Designing a minibinder against a bacterial DUF5615 protein

This site on a bacterial DUF5615 domain-containing protein posed a mixed chemical problem. A strand offered backbone hydrogen bonds, while the neighbouring helices presented nonpolar side chains among lysines and polar residues. A binder had to fit both surfaces and compensate any polar groups it took out of water.

The target sequence was: MIKLLLDENVPAAIGDFLRNMSFDVIHAKDLGMLGSSDDRIMEVARREERTLITFDKHFADVVLYPPNSHWGVIRIRIHPPVLGDVTKALAHFLKQFDMSTIRGTLIVLENNGFRVRRAALT

The starting minibinder, 79 residues long, was: GQEVEEEYVPMPDDFLENEENFREYMRMLGFTEQEVRDFARDQGYDTDDPKQSREFQKWWQKNGGNEAIAAYKDFVRRR

Backbone model:
Amino acid sequence: MIKLLLDENVPAAIGDFLRNMSFDVIHAKDLGMLGSSDDRIMEVARREERTLITFDKHFADVVLYPPNSHWGVIRIRIHPPVLGDVTKALAHFLKQFDMSTIRGTLIVLENNGFRVRRAALT
Amino acid sequence: GQEVEEEYVPMPDDFLENEENFREYMRMLGFTEQEVRDFARDQGYDTDDPKQSREFQKWWQKNGGNEAIAAYKDFVRRR
């Protein structure tokens, strides 16, 4: 079961879209976390073993949130975040990416594709 | 110093013109196959005709989906 946490600024319609994929989706506002700090949101995501979905570039900071410290981050970098553009990008991503490998991975979702960032294997 | 590797995976320009991709996307939006057919007909497309089906998919992709989603939800609720 893929478990997701949506940051407070992610529209509810994105949550609905993801639930149609039979994912376990929780929105931060439903946990009473409106206005919570980035660290608090990430703490909950780690504790609940959830992939975080966010518009916030802070969660893409590998110094603040090292790849090996989380259950995956999907940062949506689509401006403006038109619902059709975001859902199309998500559909492409979910078709191409194996979510069972999401742990410790940073995804940057864009209009025309996505980026996968991981710790280098040495 | 932790090293980070990046891979870029591009979306095809015609991602939603592919019938399988479009059908899956409509399902993700919460539509049944019949609802998609009814919506297409409301927009002027007979999707039993492969050419019109392709034109409907191009129309959807060009128009961004957002207005189409809103219009269809309003249409279904009025029924």
């Amino acid at each position: 079961m893929i478990k997701l946490l949506l940051d407070e600024n992610v529209p509810a319609a994105i949550g609905d879209f993801l639930r149609n994929m039979s994912f376990d989706v929780i929105h931060a506002k439903d946990l009473g976390m409106l206005g919570s700090s980035d660290d608090r949101i990430m703490e909950v995501a780690r504790r609940e073993e959830r992939t975080l979905i966010t518009f916030d570039k802070h969660f893409a900071d590998v110094v603040l949130y090292p790849p090996n410290s989380h259950w995956g981050v999907i940062r949506i970098r689509i401006h403006p975040p038109v619902l059709g553009d975001v859902t199309k990008a998500l559909a492409h991503f979910l078709k191409q990416f194996d979510m069972s490998t999401i742990r410790g991975t940073l995804i940057v979702l864009e209009n025309n594709g996505f980026r996968v960032r991981r710790a280098a294997l040495t | 110093g932790q090293e980070v590797e990046e891979e870029y995976v591009p979306m095809p320009d015609d991602f939603l013109e592919n019938e399988e991709n479009f059908r899956e996307y409509m399902r993700m939006l919460g539509f049944t196959e019949q609802e998609v057919r009814d919506f297409a007909r409301d927009q002027g497309y007979d999707t039993d005709d492969p050419k019109q089906s392709r034109e409907f998919q191009k129309w959807w992709q060009k128009n961004g989906g957002n207005e189409a989603i809103a219009a269809y939800k309003d249409f279904v609720r009025r029924r």

All structures and changes in binding came from computation, not measurement. Each variant was made from, and compared with, the working design, meaning the best one up to that point.

1. The first variant combined L to S at position 16 with R to Q at position 27. The binder's loop residue L16 had rested against target K88, and R27, in the first helix, had hydrogen-bonded to the backbone of target N20. The modelled interface deteriorated sharply. Both replacements only grazed those partners, so lost packing, the lost hydrogen bond or both could have been responsible.

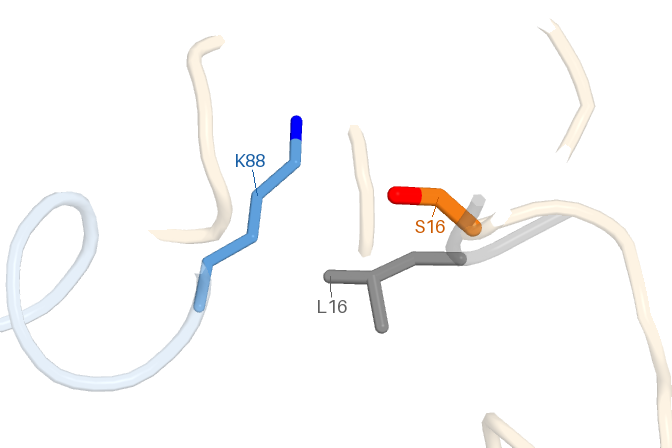
L to S at position 16 beside target K88, with the old side chain gray, the new one orange and the target blue. The close-ups each come from a single predicted structure, whose polar contacts are dashed; the description keeps to bonds found in a majority of the models.

2. Next came F to N at position 15 and Q to E at position 61. F15, in the loop, had lain against target A91, H92 and K95, while Q61, in the third helix, had just brushed target K88. This variant underperformed badly in silico and could not be placed confidently on the target. Losing the aromatic ring seemed the likelier cause, although neither substitution was tested alone.

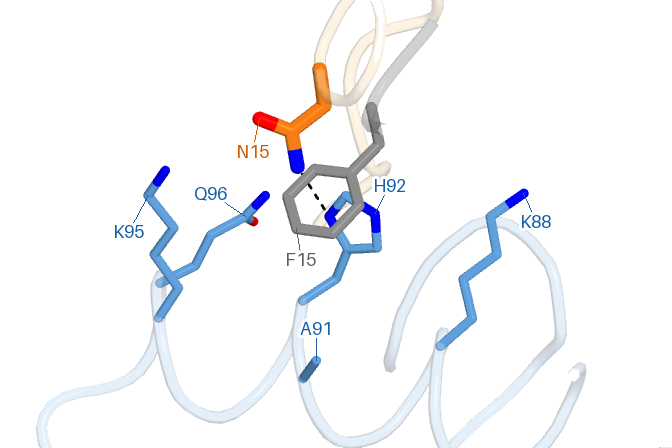
F to N at position 15, with target K88, A91, H92, K95 and Q96.

3. L to F at position 29 enlarged a first-helix residue that touched target F17 and T87. Predicted binding stayed about the same. The ring kept both partners, and binder I69 gained contact with target L83. The patch apparently accepted a larger nonpolar group without rewarding it.

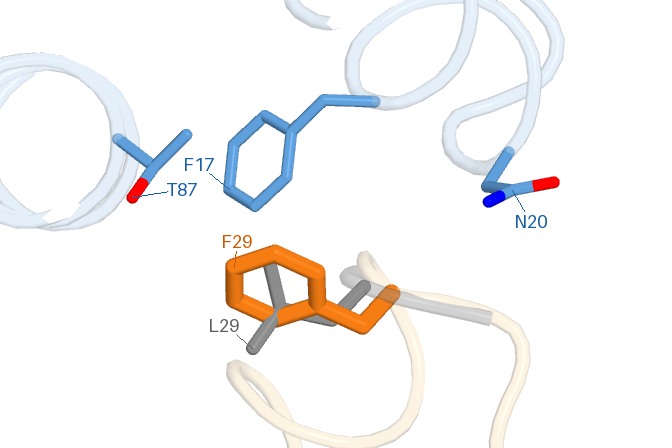
L to F at position 29, near target F17, N20 and T87.

4. V to Y at position 9 accompanied M to L at position 11. In the binder's strand, V9 had contacted target Q96 and F114; just beyond it, M11 had touched target K88, A89, H92 and N112. The modelled interface held level. Tyrosine also reached target V116, leucine lost A89, and their respective backbone hydrogen bonds to F114 and N112 survived. Either both substitutions were tolerated or their effects cancelled.

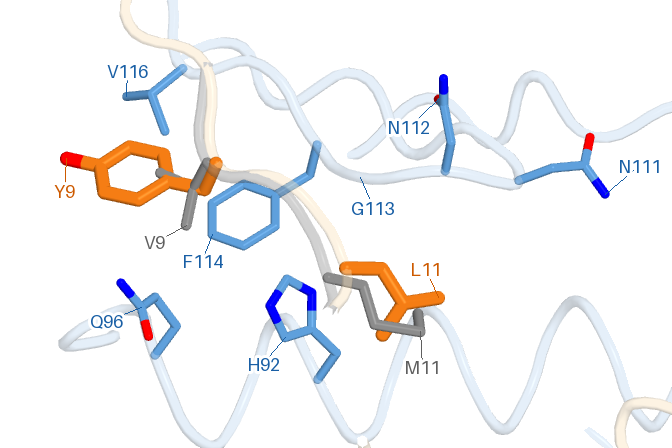
V to Y at position 9 and M to L at position 11, with target residues including H92, Q96, N112, F114 and V116.

5. M to H at position 11 changed that same methionine, nestled among target K88, A89, H92 and N112. Performance in silico fell steeply, and no reliable binding arrangement emerged. Since leucine had been accommodated in the previous pair, this spot probably suited an aliphatic chain better than a rigid, polar ring.

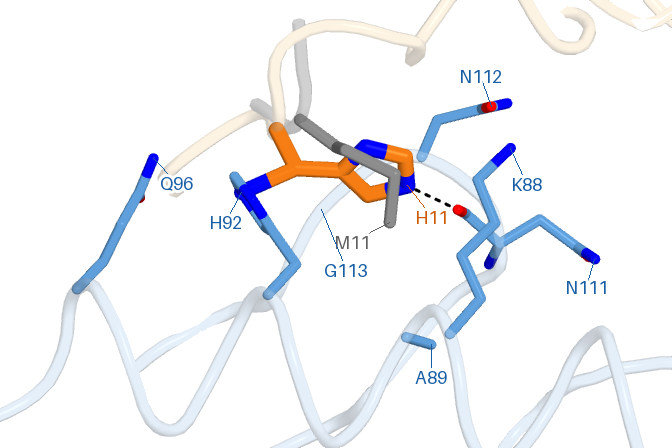
M to H at position 11, among target residues including K88, A89, H92 and N112.

6. L to P at position 29 replaced the helical leucine lying against target F17 and T87. The variant underperformed by a wide margin in silico. Proline merely skimmed target N20, and binder Y25 also lost its contact with F17. Unlike leucine and phenylalanine, proline lacks a backbone amide hydrogen, so it may have distorted the helix as well as removing bulk.

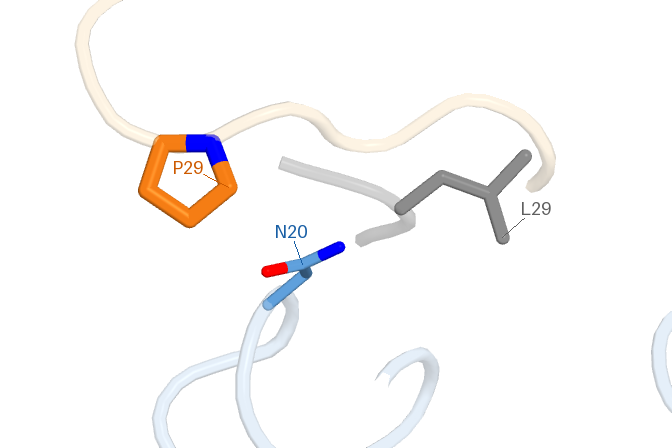
L to P at position 29 near target N20, with the old binder laid onto the new pose.

7. Q to V at position 2 was paired with E to M at position 6. Q2 had lightly touched target P66, P67 and A119, while E6, in the strand, had formed salt bridges with target R115 and R117. The prediction hardly moved. Methionine still lay along both arginines without pairing charges, valine contacted A119, and the binder's N-terminus gained hydrogen bonds to target T122. The salt bridges were perhaps dispensable, or their loss was offset.

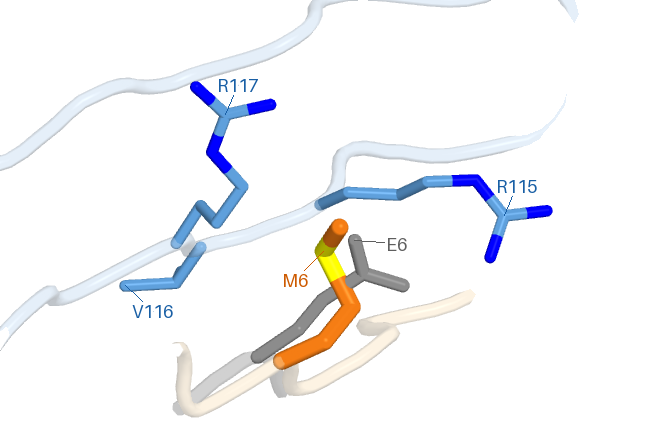
E to M at position 6, beside target R115, V116 and R117.

8. L to N at position 16 altered only the loop leucine that leaned on target K88. The modelled interface deteriorated severely. Asparagine still touched K88, although binder M11 lost target A89, so the contacts explained little of the drop. Together with the serine variant, this suggested a need for nonpolar character, perhaps to cover the lysine's hydrocarbon stem or support the loop.

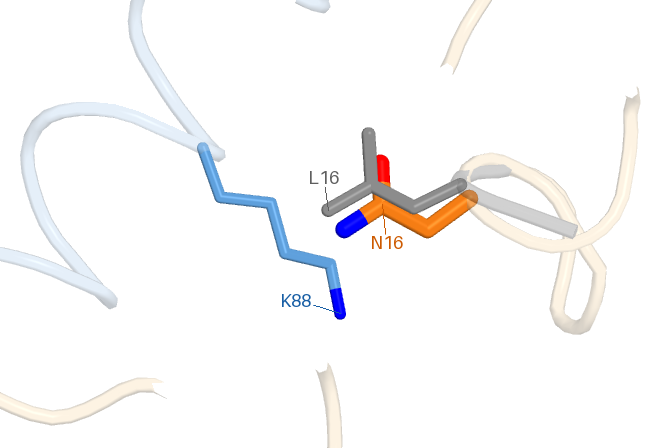
L to N at position 16, next to target K88.

9. P to Q at position 10 exchanged a strand residue whose backbone had hydrogen-bonded to target H92. The variant roughly matched the working design in silico. Glutamine made only glancing contacts and the bond disappeared, while binder N66 gained one to the backbone of target L83. Proline itself appeared unnecessary here.

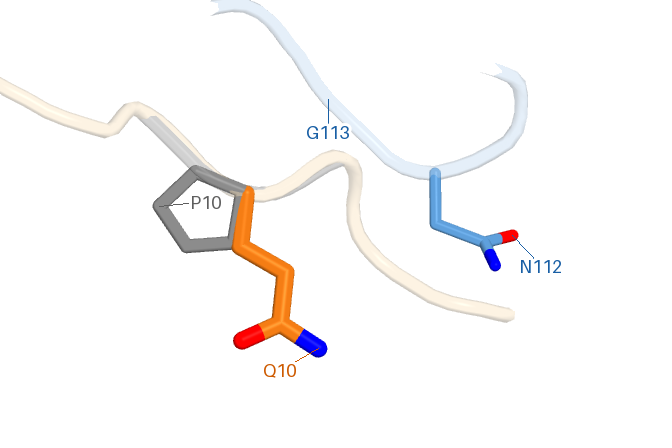
P to Q at position 10, with target N112 and G113.

10. Y to F at position 8 removed the hydroxyl from a strand residue that had hydrogen-bonded to the backbone of target N112 and covered G113, F114 and R115. Predicted binding was essentially unchanged. Phenylalanine lost the bond but touched all those residues, implying that the hydroxyl added little.

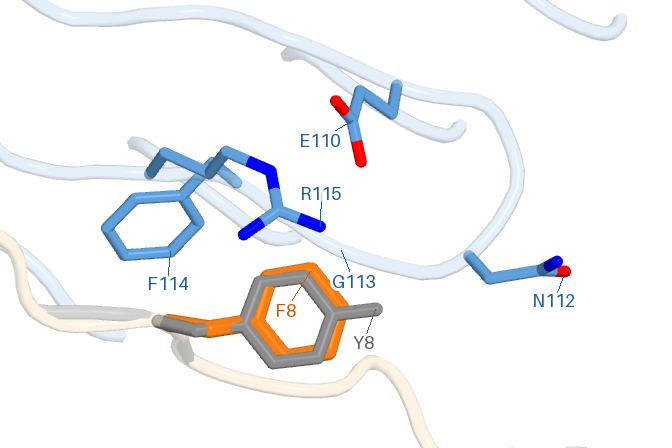
Y to F at position 8, with target E110, N112, G113, F114 and R115.

11. F to M at position 15 put a flexible chain in place of the ring that met target A91, H92 and K95. The modelled interface deteriorated. Methionine touched K88 and H92 but left A91 and K95, and binder N21 no longer packed against K95. A broad ring probably spanned this helical surface better than either methionine or asparagine.

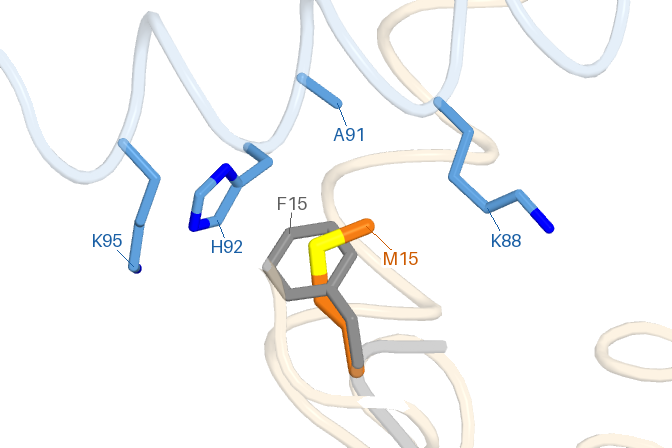
F to M at position 15, among target K88, A91, H92 and K95.

12. Q to R at position 57, still made on the starting sequence, added positive charge at a third-helix position with no persistent target contact. It outperformed the start in silico and became the working design. Arginine made no lasting contact either, so the interface offered no explanation; an effect on the binder's own fold or charge was possible.

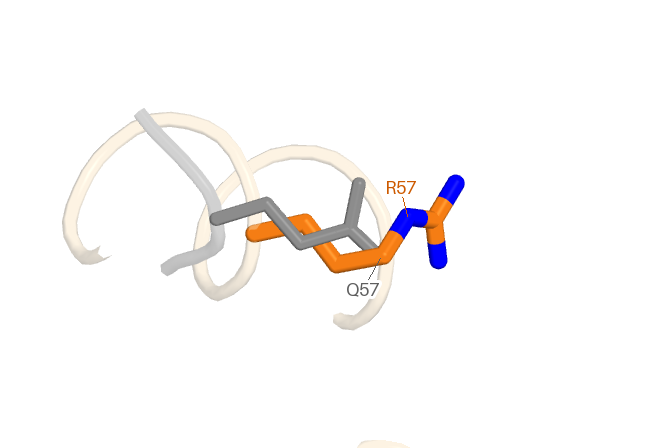
Q to R at position 57, with no target residue close enough to draw.

13. T to I at position 47, in a loop, came with Y to L at position 72, in the fourth helix. Neither original residue had consistently touched the target. The modelled interface improved, and both substitutions joined R57 in the working design. Neither new residue engaged the target, but binder I69 gained target L83 while binder Y25 lost target A91. That I69 contact had also appeared in variants 3 and 11 without an overall gain, so the benefit remained unexplained and could not be assigned to either substitution.

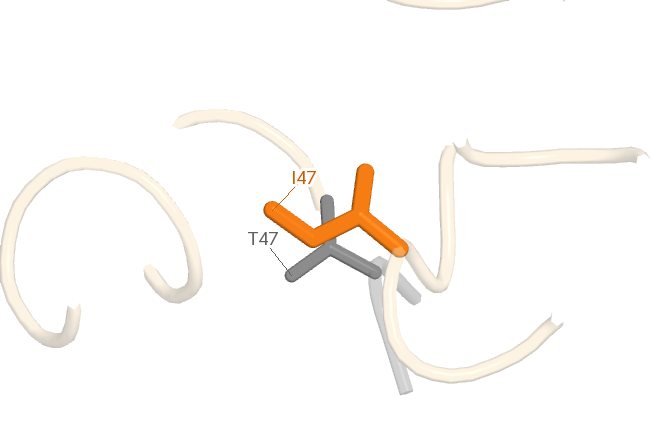
T to I at position 47, with no target residue near enough to show.

14. V to I at position 9 lengthened a strand residue that, in the current working design, touched target F114 and paired with its backbone. The computed result was much the same, and valine stayed. Isoleucine preserved those interactions and reached target Q96, but the extra contact apparently counted for little.

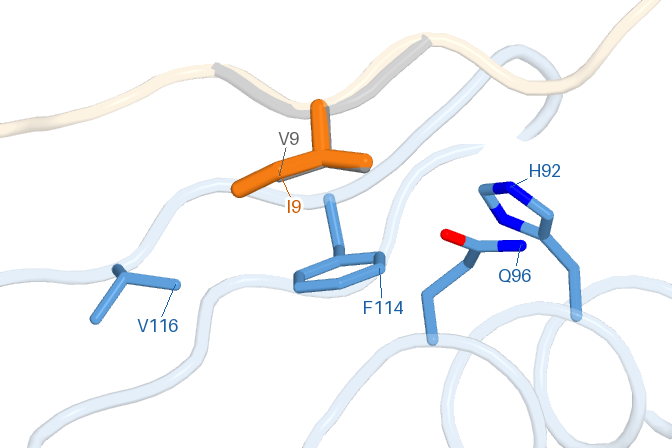
V to I at position 9, with target H92, Q96, F114 and V116.

15. P to A at position 12 replaced a loop proline that had only brushed target H92. The modelled interface neither improved nor deteriorated appreciably. Alanine had no regular target partner, and binder M11 lost target A89, suggesting that neither this contact nor the proline's rigidity was essential.

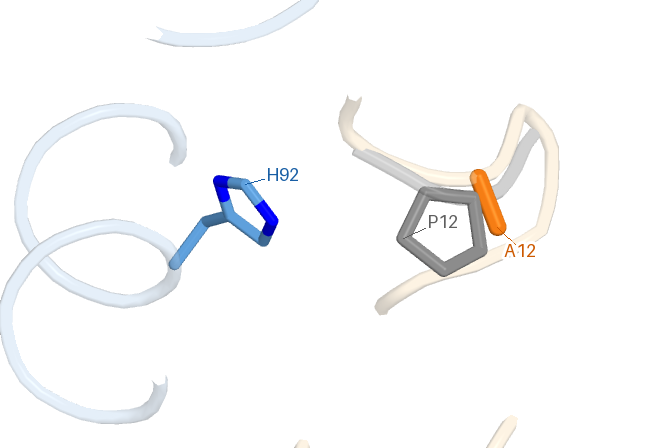
P to A at position 12, near target H92.

16. N to S at position 66 shortened a fourth-helix residue that touched target V82 and L83 and hydrogen-bonded to the L83 backbone. In silico, the variant ran about even with the working design. Serine lost the bond and scarcely reached V82, L83 and G84, so these contacts probably contributed little.

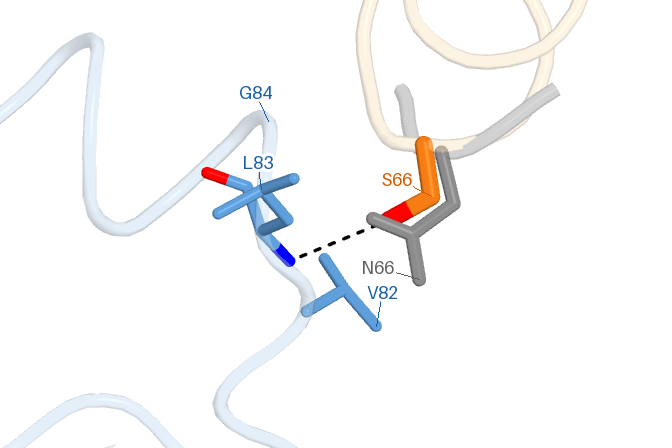
N to S at position 66, beside target V82, L83 and G84.

17. V to I at position 9 returned alongside N to D at position 66. Valine had engaged target F114, and asparagine target V82 and L83. Predicted binding showed no real change. Isoleucine again reached target Q96, while D66 kept the old contacts and added a hydrogen bond to the backbone of target G84. The cost of removing water from a charged group may have offset that addition.

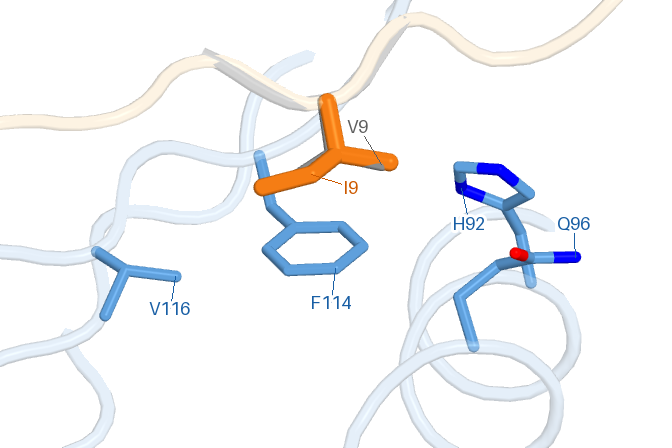
V to I at position 9, shown against target H92, Q96, F114 and V116.

The best design overall was variant 13, which far outperformed the start in silico and had a confidently predicted interface. It carried T to I at position 47, Q to R at position 57 and Y to L at position 72, all without steady target contact.

Its sequence was: GQEVEEEYVPMPDDFLENEENFREYMRMLGFTEQEVRDFARDQGYDIDDPKQSREFRKWWQKNGGNEAIAALKDFVRRR

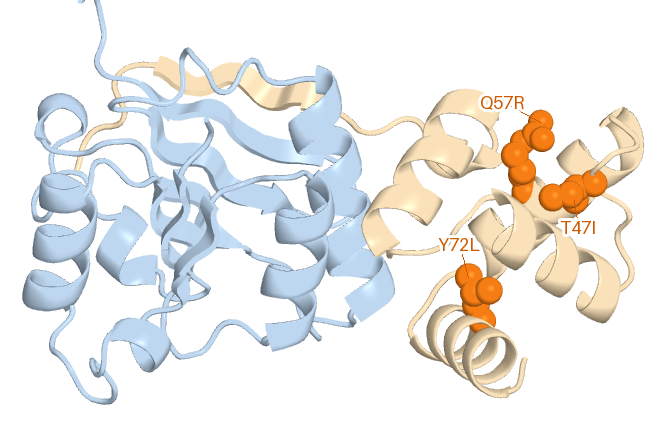
The whole final complex, with the target pale blue, the binder pale orange and side chains that differ from the start as orange spheres.

The predictions favored a binder whose strand and adjoining loop paired with the target backbone, joining binder positions 5, 7, 9 and 11 to target R118, V116, F114 and N112. Against the target helix bearing K88, H92 and K95, they favored nonpolar loop residues: methionine or possibly leucine at 11, phenylalanine at 15 and leucine at 16. Binder Y25, M28 and L29 covered the patch around target F17, with phenylalanine also accepted at 29; positions 25 and 28 were never varied. Either aromatic ring tested served at 8, and positions 9, 10, 12 and 66 tolerated change.

Extra contacts alone did not raise predicted binding, and the gains came from substitutions outside the contact surface. The predictions argued for preserving the nonpolar core of the interface, avoiding polar side chains at binder positions 11, 15 and 16, loss of the ring at 15, and proline in the helix at 29.